Covering a patch of hydrophobic side chains and exposed backbone, hemmed in by lysines and arginines, means displacing water without stranding any polar group. That was the problem this site posed for an 86-residue minibinder. The target was a ferrous iron transporter FeoA-like domain-containing protein from the Asgard archaea. All structures and binding effects here were inferred by computation rather than observed.

Target sequence: MKQLLLLIDIDENKIVLVKEISAGYKAQRFLADLGIHEGERIRVTKNDVGPVIVEVKGTRVAIGRGLAIKVKVLLEE

Starting binder: QNEGKIKVAFGFEESPEEIAENFIDVAKLLENTDVDEENVKENIFEQLKEQNVSKKDLKEAIELLKNKKIKFLKIIIGWIKEYIEQ

In the starting model, the binder's first strand paired with the target's, binder K7 and A9 making backbone hydrogen bonds to target R60, A62 and G64. The following loop reached target K26 and K70, the binder's first helix lay against target V49, G50 and P51, and its second helix covered target F30. Each round made substitutions in the template, the best design up to that point.

The first round combined V8→I and A9→G, and predicted affinity went down. In the binder's strand, isoleucine only grazed target F30, L34 and A62, as valine had. Glycine kept the backbone hydrogen bonds but lost alanine's packing on target F30, and it favors strands poorly. That was a plausible cause, though the pair was not separated.

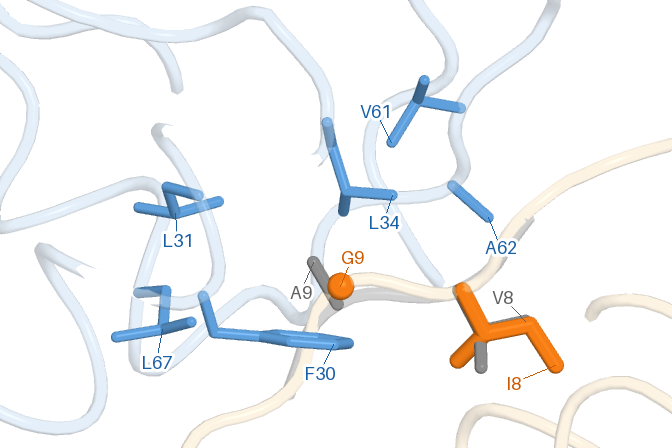
A9→G and V8→I near target F30, L34 and A62, with old side chains gray, new ones orange and target residues blue. Each close-up shows one of several predicted models, with close polar atoms joined by dashes; the description keeps to bonds found in a majority of the models.

E13→L gave a worse binder by prediction. This loop glutamate had rested against target G24 and K26 and hydrogen-bonded to the backbone of A27. Leucine made no lasting contact, and binder F10 slipped off target P51 and G64, suggesting that the polar side chain had helped hold the loop in place.

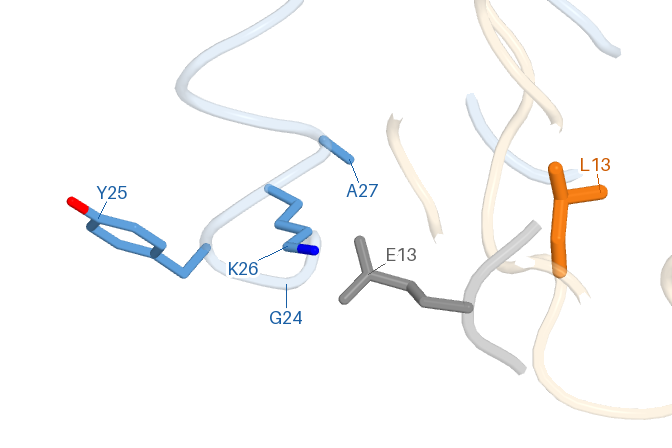
E13→L beside target G24, K26 and A27.

The short version for K7→L with L29→Y was much worse predicted binding. In the strand, leucine preserved the backbone pairing and the contact with target L34, and added T59. In the first helix, tyrosine met target P51 and A62 just as leucine had. These contacts did not explain so large a drop, and neither substitution could be singled out.

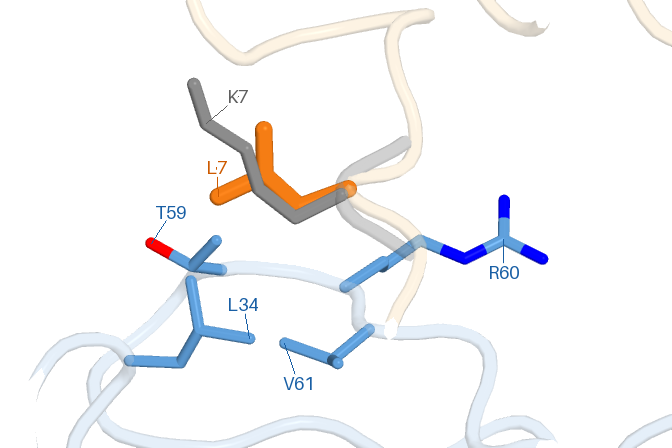
K7→L beside target L34, T59 and R60.

Binding after G11→D was predicted to be stronger, and this design became the template. The loop glycine had merely brushed target L67. Aspartate hydrogen-bonded to the backbone of target G24, packed against A27 and formed a salt bridge with K70. A short carboxylate seemed well suited to a spot offering both backbone and a positive charge.

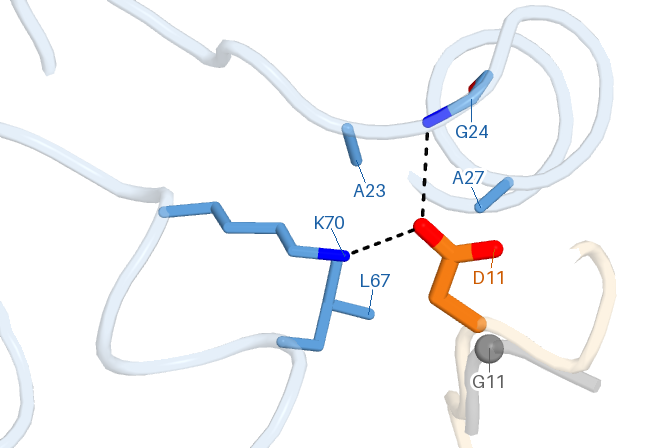
G11→D among target G24, A27, L67 and K70.

K5→D made the modelled binder less sticky toward the target. The lysine, just ahead of the binder's strand, had shared a backbone hydrogen bond with target R60, which aspartate scarcely reached. Placing an acid near an arginine apparently did not make up for that bond.

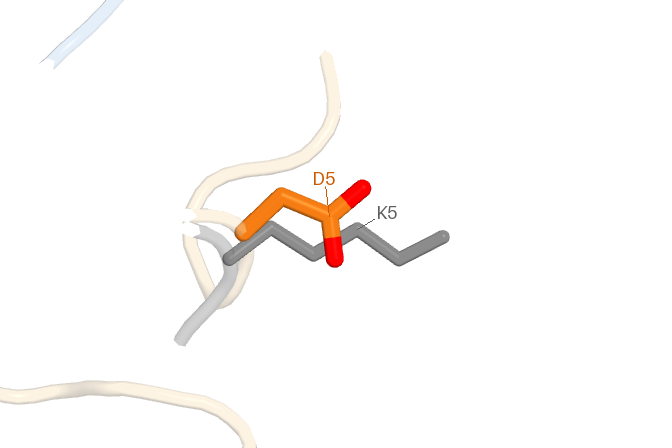
K5→D, with no target residue close enough to be drawn.

With G4→E and I6→Y, computed affinity fell. Glutamate found no stable partner where glycine had skimmed target R60. Isoleucine had nestled among target I53, R60, V61 and A62, but tyrosine kept only the first two, and binder K5 and D34 lost their hydrogen bonds to R60. The ring may have fitted poorly, though losing glycine's flexibility could also have mattered.

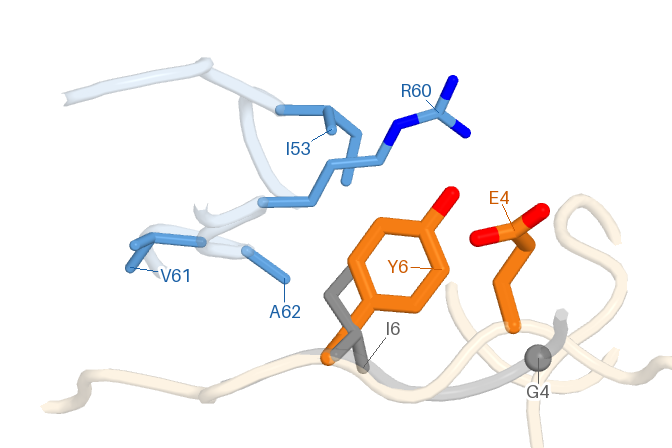
I6→Y and G4→E near target I53, R60, V61 and A62.

E50→D brought no real change in predicted binding, so the template stayed. In the template's second helix, the glutamate only grazed target K26 and F30. The shorter acid let go of F30, a contact probably too slight to matter.

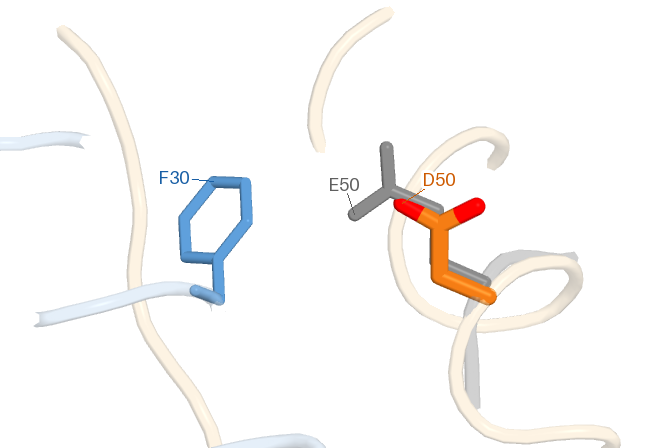
E50→D near target F30.

For K28→N, the computed verdict was no change. From the binder's first helix, asparagine lay against target V49 and G50 as lysine had, so this contact did not appear to need a long or charged side chain.

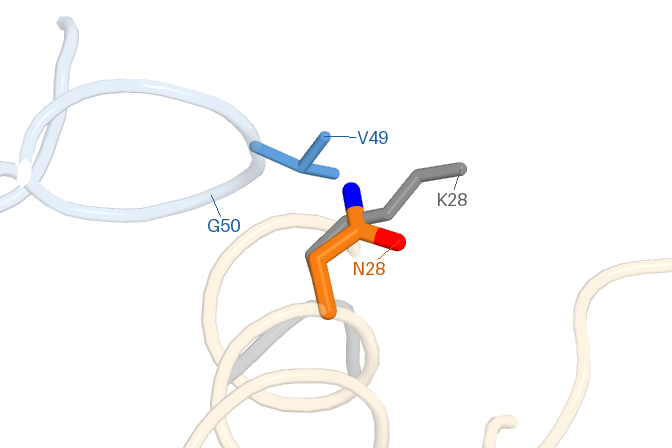
K28→N beside target V49 and G50.

Modelled binding after N32→H was about the same. Further along that helix, histidine kept the packing on target V49 but gave up a backbone hydrogen bond with K46, while binder D34 lost its bond to target R60. Both seemed dispensable here, but the template was not replaced.

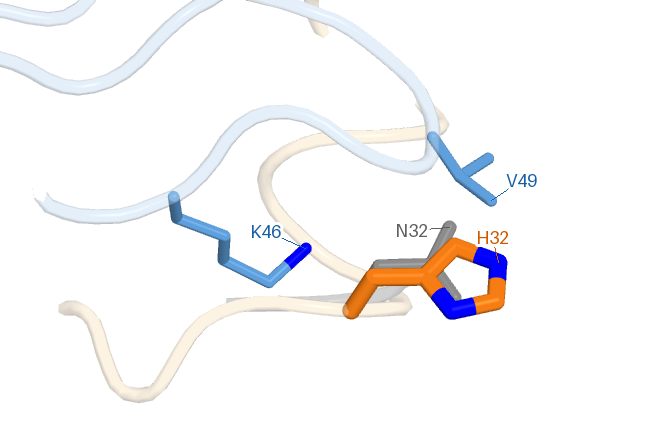
N32→H beside target K46 and V49.

I76→V left the binder no more or less sticky in the calculation. Neither residue had a persistent target contact from this position in the fourth helix, and the fold presumably tolerated losing one methyl group.

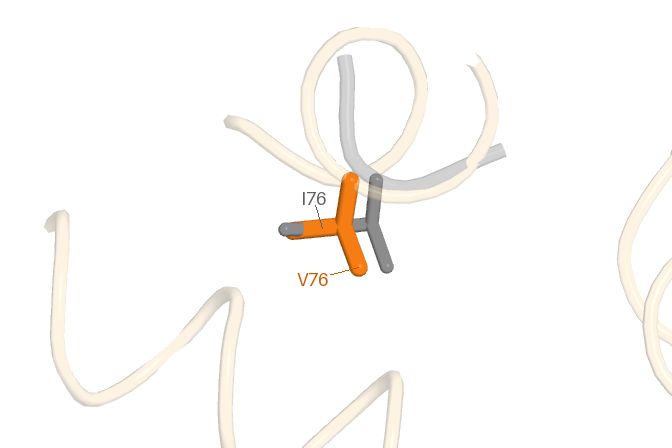
I76→V, with no target residue close enough to be drawn.

The substitution D25→T left predicted affinity flat. In the first helix, threonine still covered target G50 and P51 but lost aspartate's packing and hydrogen bond with R65. Two hydrogen bonds from the binder's loop also went, while binder A9 and T33 gained contacts with target I63 and I53, respectively, perhaps in compensation.

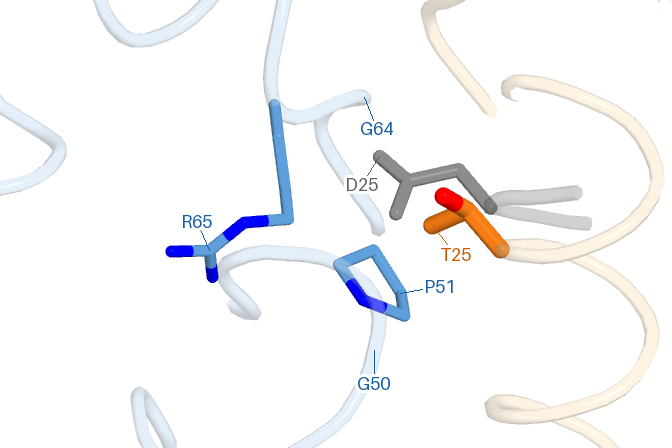
D25→T near target G50, P51 and R65.

F10→A produced a poorer binder in the model. At the start of the loop, the phenylalanine had lain over target G64, whereas alanine only brushed L67. A glycine leaves the backbone open for a broad ring to cover, and a methyl group was probably too small for the job.

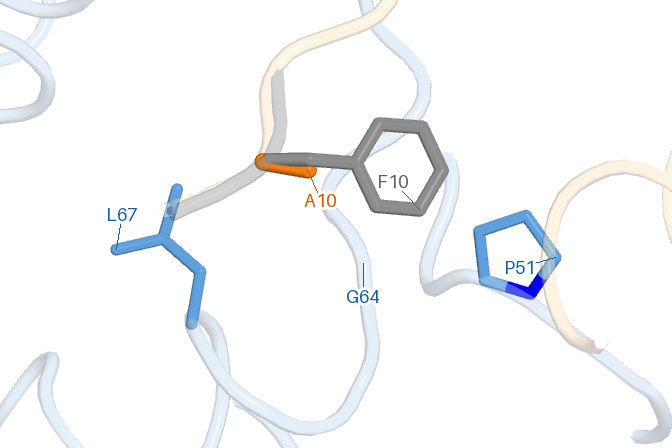
F10→A near target P51, G64 and L67.

For V8→I with D11→L, the short answer was worse predicted binding. Isoleucine again sat at the fringe of the interface. Leucine packed on target L67 but lost aspartate's contacts with G24, A27 and K70, and binder E14 lost its own salt bridge to K70. The disrupted polar network was a reasonable suspect, although isoleucine may have contributed.

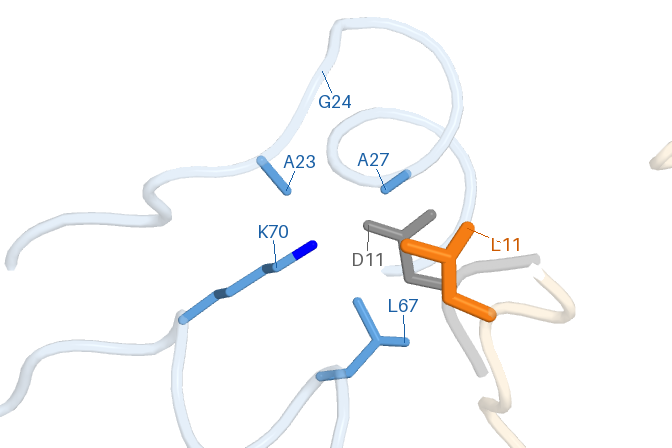
D11→L among target G24, A27, L67 and K70.

Binding after L48→I and N52→E was computed to be essentially unchanged. Binder position 48, in the second helix, stayed clear of the target. In the loop beyond it, glutamate turned a glancing contact with target K26 into a salt bridge. Exposed ion pairs compete with water, which may be why the pair brought no net gain.

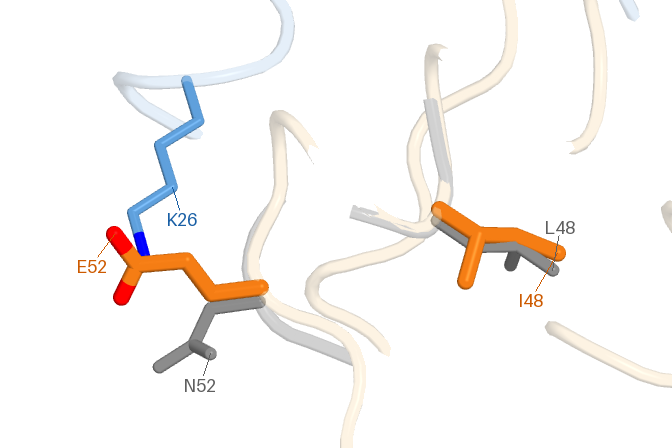
N52→E and L48→I, with target K26.

D11→Y with K28→N rendered the binder less sticky in the prediction. Asparagine again kept target V49 and G50 and had been neutral alone, which pointed to the tyrosine. Its ring packed on target K26, A27 and L67, but the G24 hydrogen bond went, as did the salt bridges from binder positions 11 and 14 to target K70. As with leucine, added bulk seemed a poor exchange for the carboxylate.

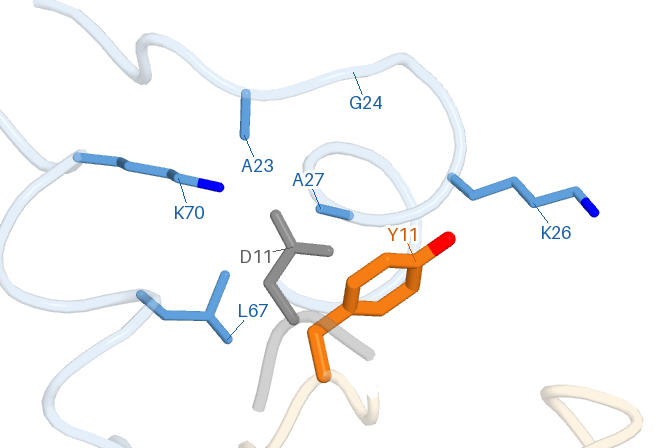
D11→Y among target G24, K26, A27, L67 and K70.

Under L29→I, calculated affinity held level. The isomer covered the same target residues, P51 and A62, so either aliphatic shape appeared to serve. Binder E21 and D25 gained salt bridges to target R65 while two packing contacts from the same helix lapsed.

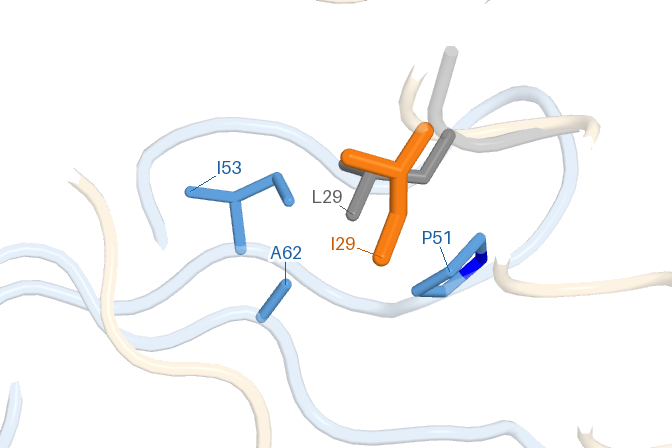
L29→I beside target P51, I53 and A62.

K28→E made no appreciable difference to predicted binding. Glutamate retained target V49 and G50 and formed a salt bridge with R65, as did binder D25. With lysine, asparagine and glutamate all faring alike, charge seemed to matter little at this position.

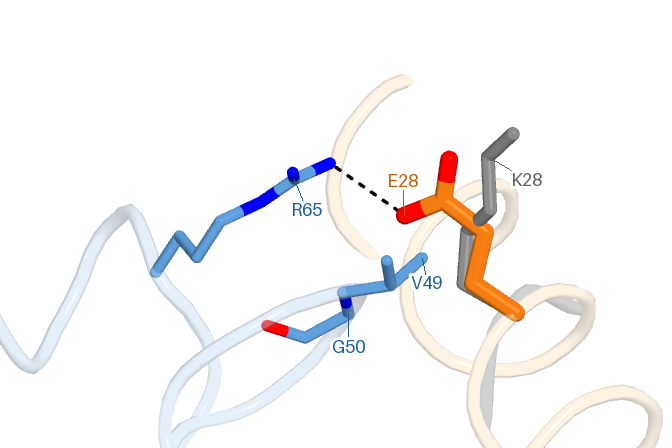
K28→E near target V49, G50 and R65.

In brief, V8→A was predicted to weaken binding. Valine had lightly touched target F30 and A62, and alanine reached only A62. So small a loss hardly explained the result, and the larger side chain may also have been supporting the binder's own strand.

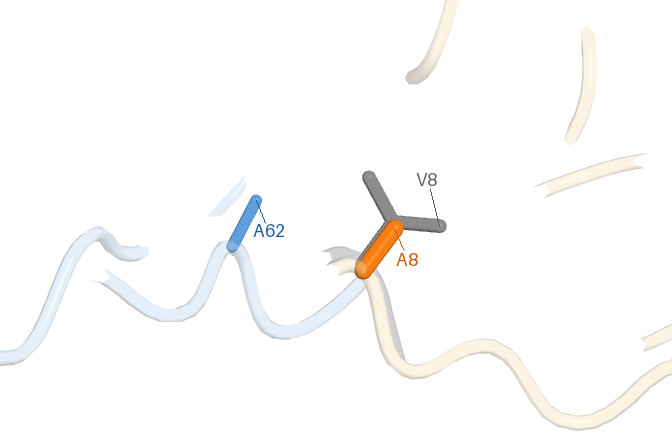
V8→A beside target A62.

Binding after V8→L with N32→H was predicted to be stronger, and this design became the template. Histidine again kept target V49 and lost the K46 bond. Since it had been neutral alone, leucine was the likelier source of the gain, though it was never tried singly and only skimmed target L34 and A62. It may have reseated the strand and loop, because binder A9 gained target I63 and binder F10 regained target P51. Binder D11 meanwhile traded target G24, A27 and K70 for L67, so its earlier contacts could not be the whole explanation of its value.

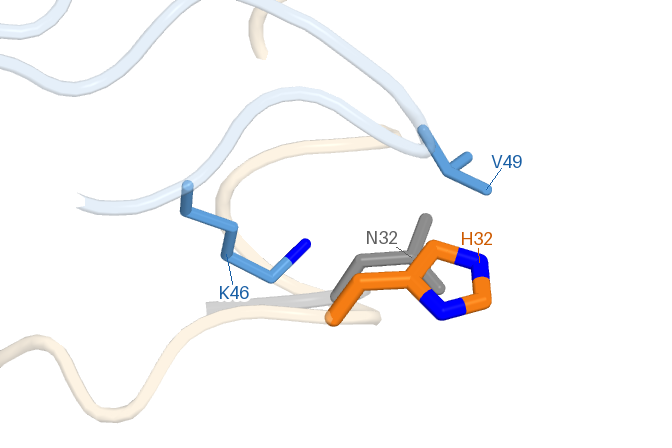
N32→H beside target K46 and V49.

That design was the best overall. It carried V8→L, G11→D and N32→H, had a confidently modelled interface, and was predicted to bind far better than the starting binder.

Final binder: QNEGKIKLAFDFEESPEEIAENFIDVAKLLEHTDVDEENVKENIFEQLKEQNVSKKDLKEAIELLKNKKIKFLKIIIGWIKEYIEQ

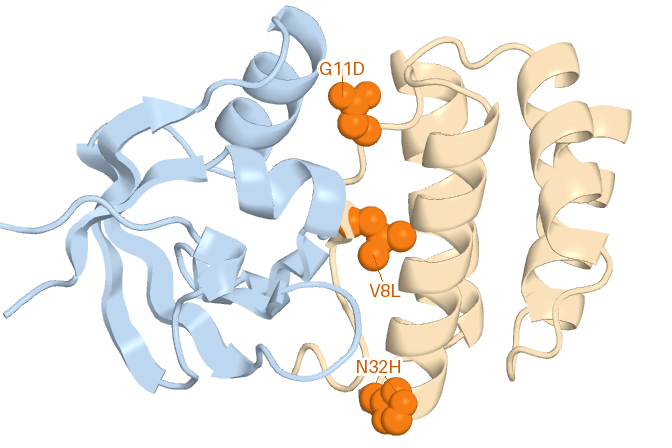
The final complex, with the target pale blue, the binder pale orange and side chains that differ from the start as orange spheres.

The predictions favored a binder built around backbone pairing with target R60, A62 and G64, supplied by binder positions 7 and 9, with K5 adding a bond to R60. Around that strand they favored nonpolar cover: isoleucine at binder position 6 against target I53 and V61, alanine at 9 against target F30, phenylalanine at 10 over target P51 and G64, and leucine or isoleucine at 29 against target P51 and A62. At binder position 8, leucine looked best, with the caveat that it arrived alongside histidine at 32.

The binder's loop fared best when acidic, with aspartate at 11 and glutamates at 13 and 14 near target K26 and K70. Binder positions 25, 28, 32 and 50 tolerated the changes tried, and extra salt bridges from positions 21, 25, 28 and 52 brought no predicted gain. The predictions argued against hydrophobic replacements at 11 or 13, shrinking 8 or 10 to alanine, and aspartate at 5. Glycine at 9, tyrosine at 6 or 29, glutamate at 4, leucine at 7 and isoleucine at 8 also deserved caution, though each was seen only in combination.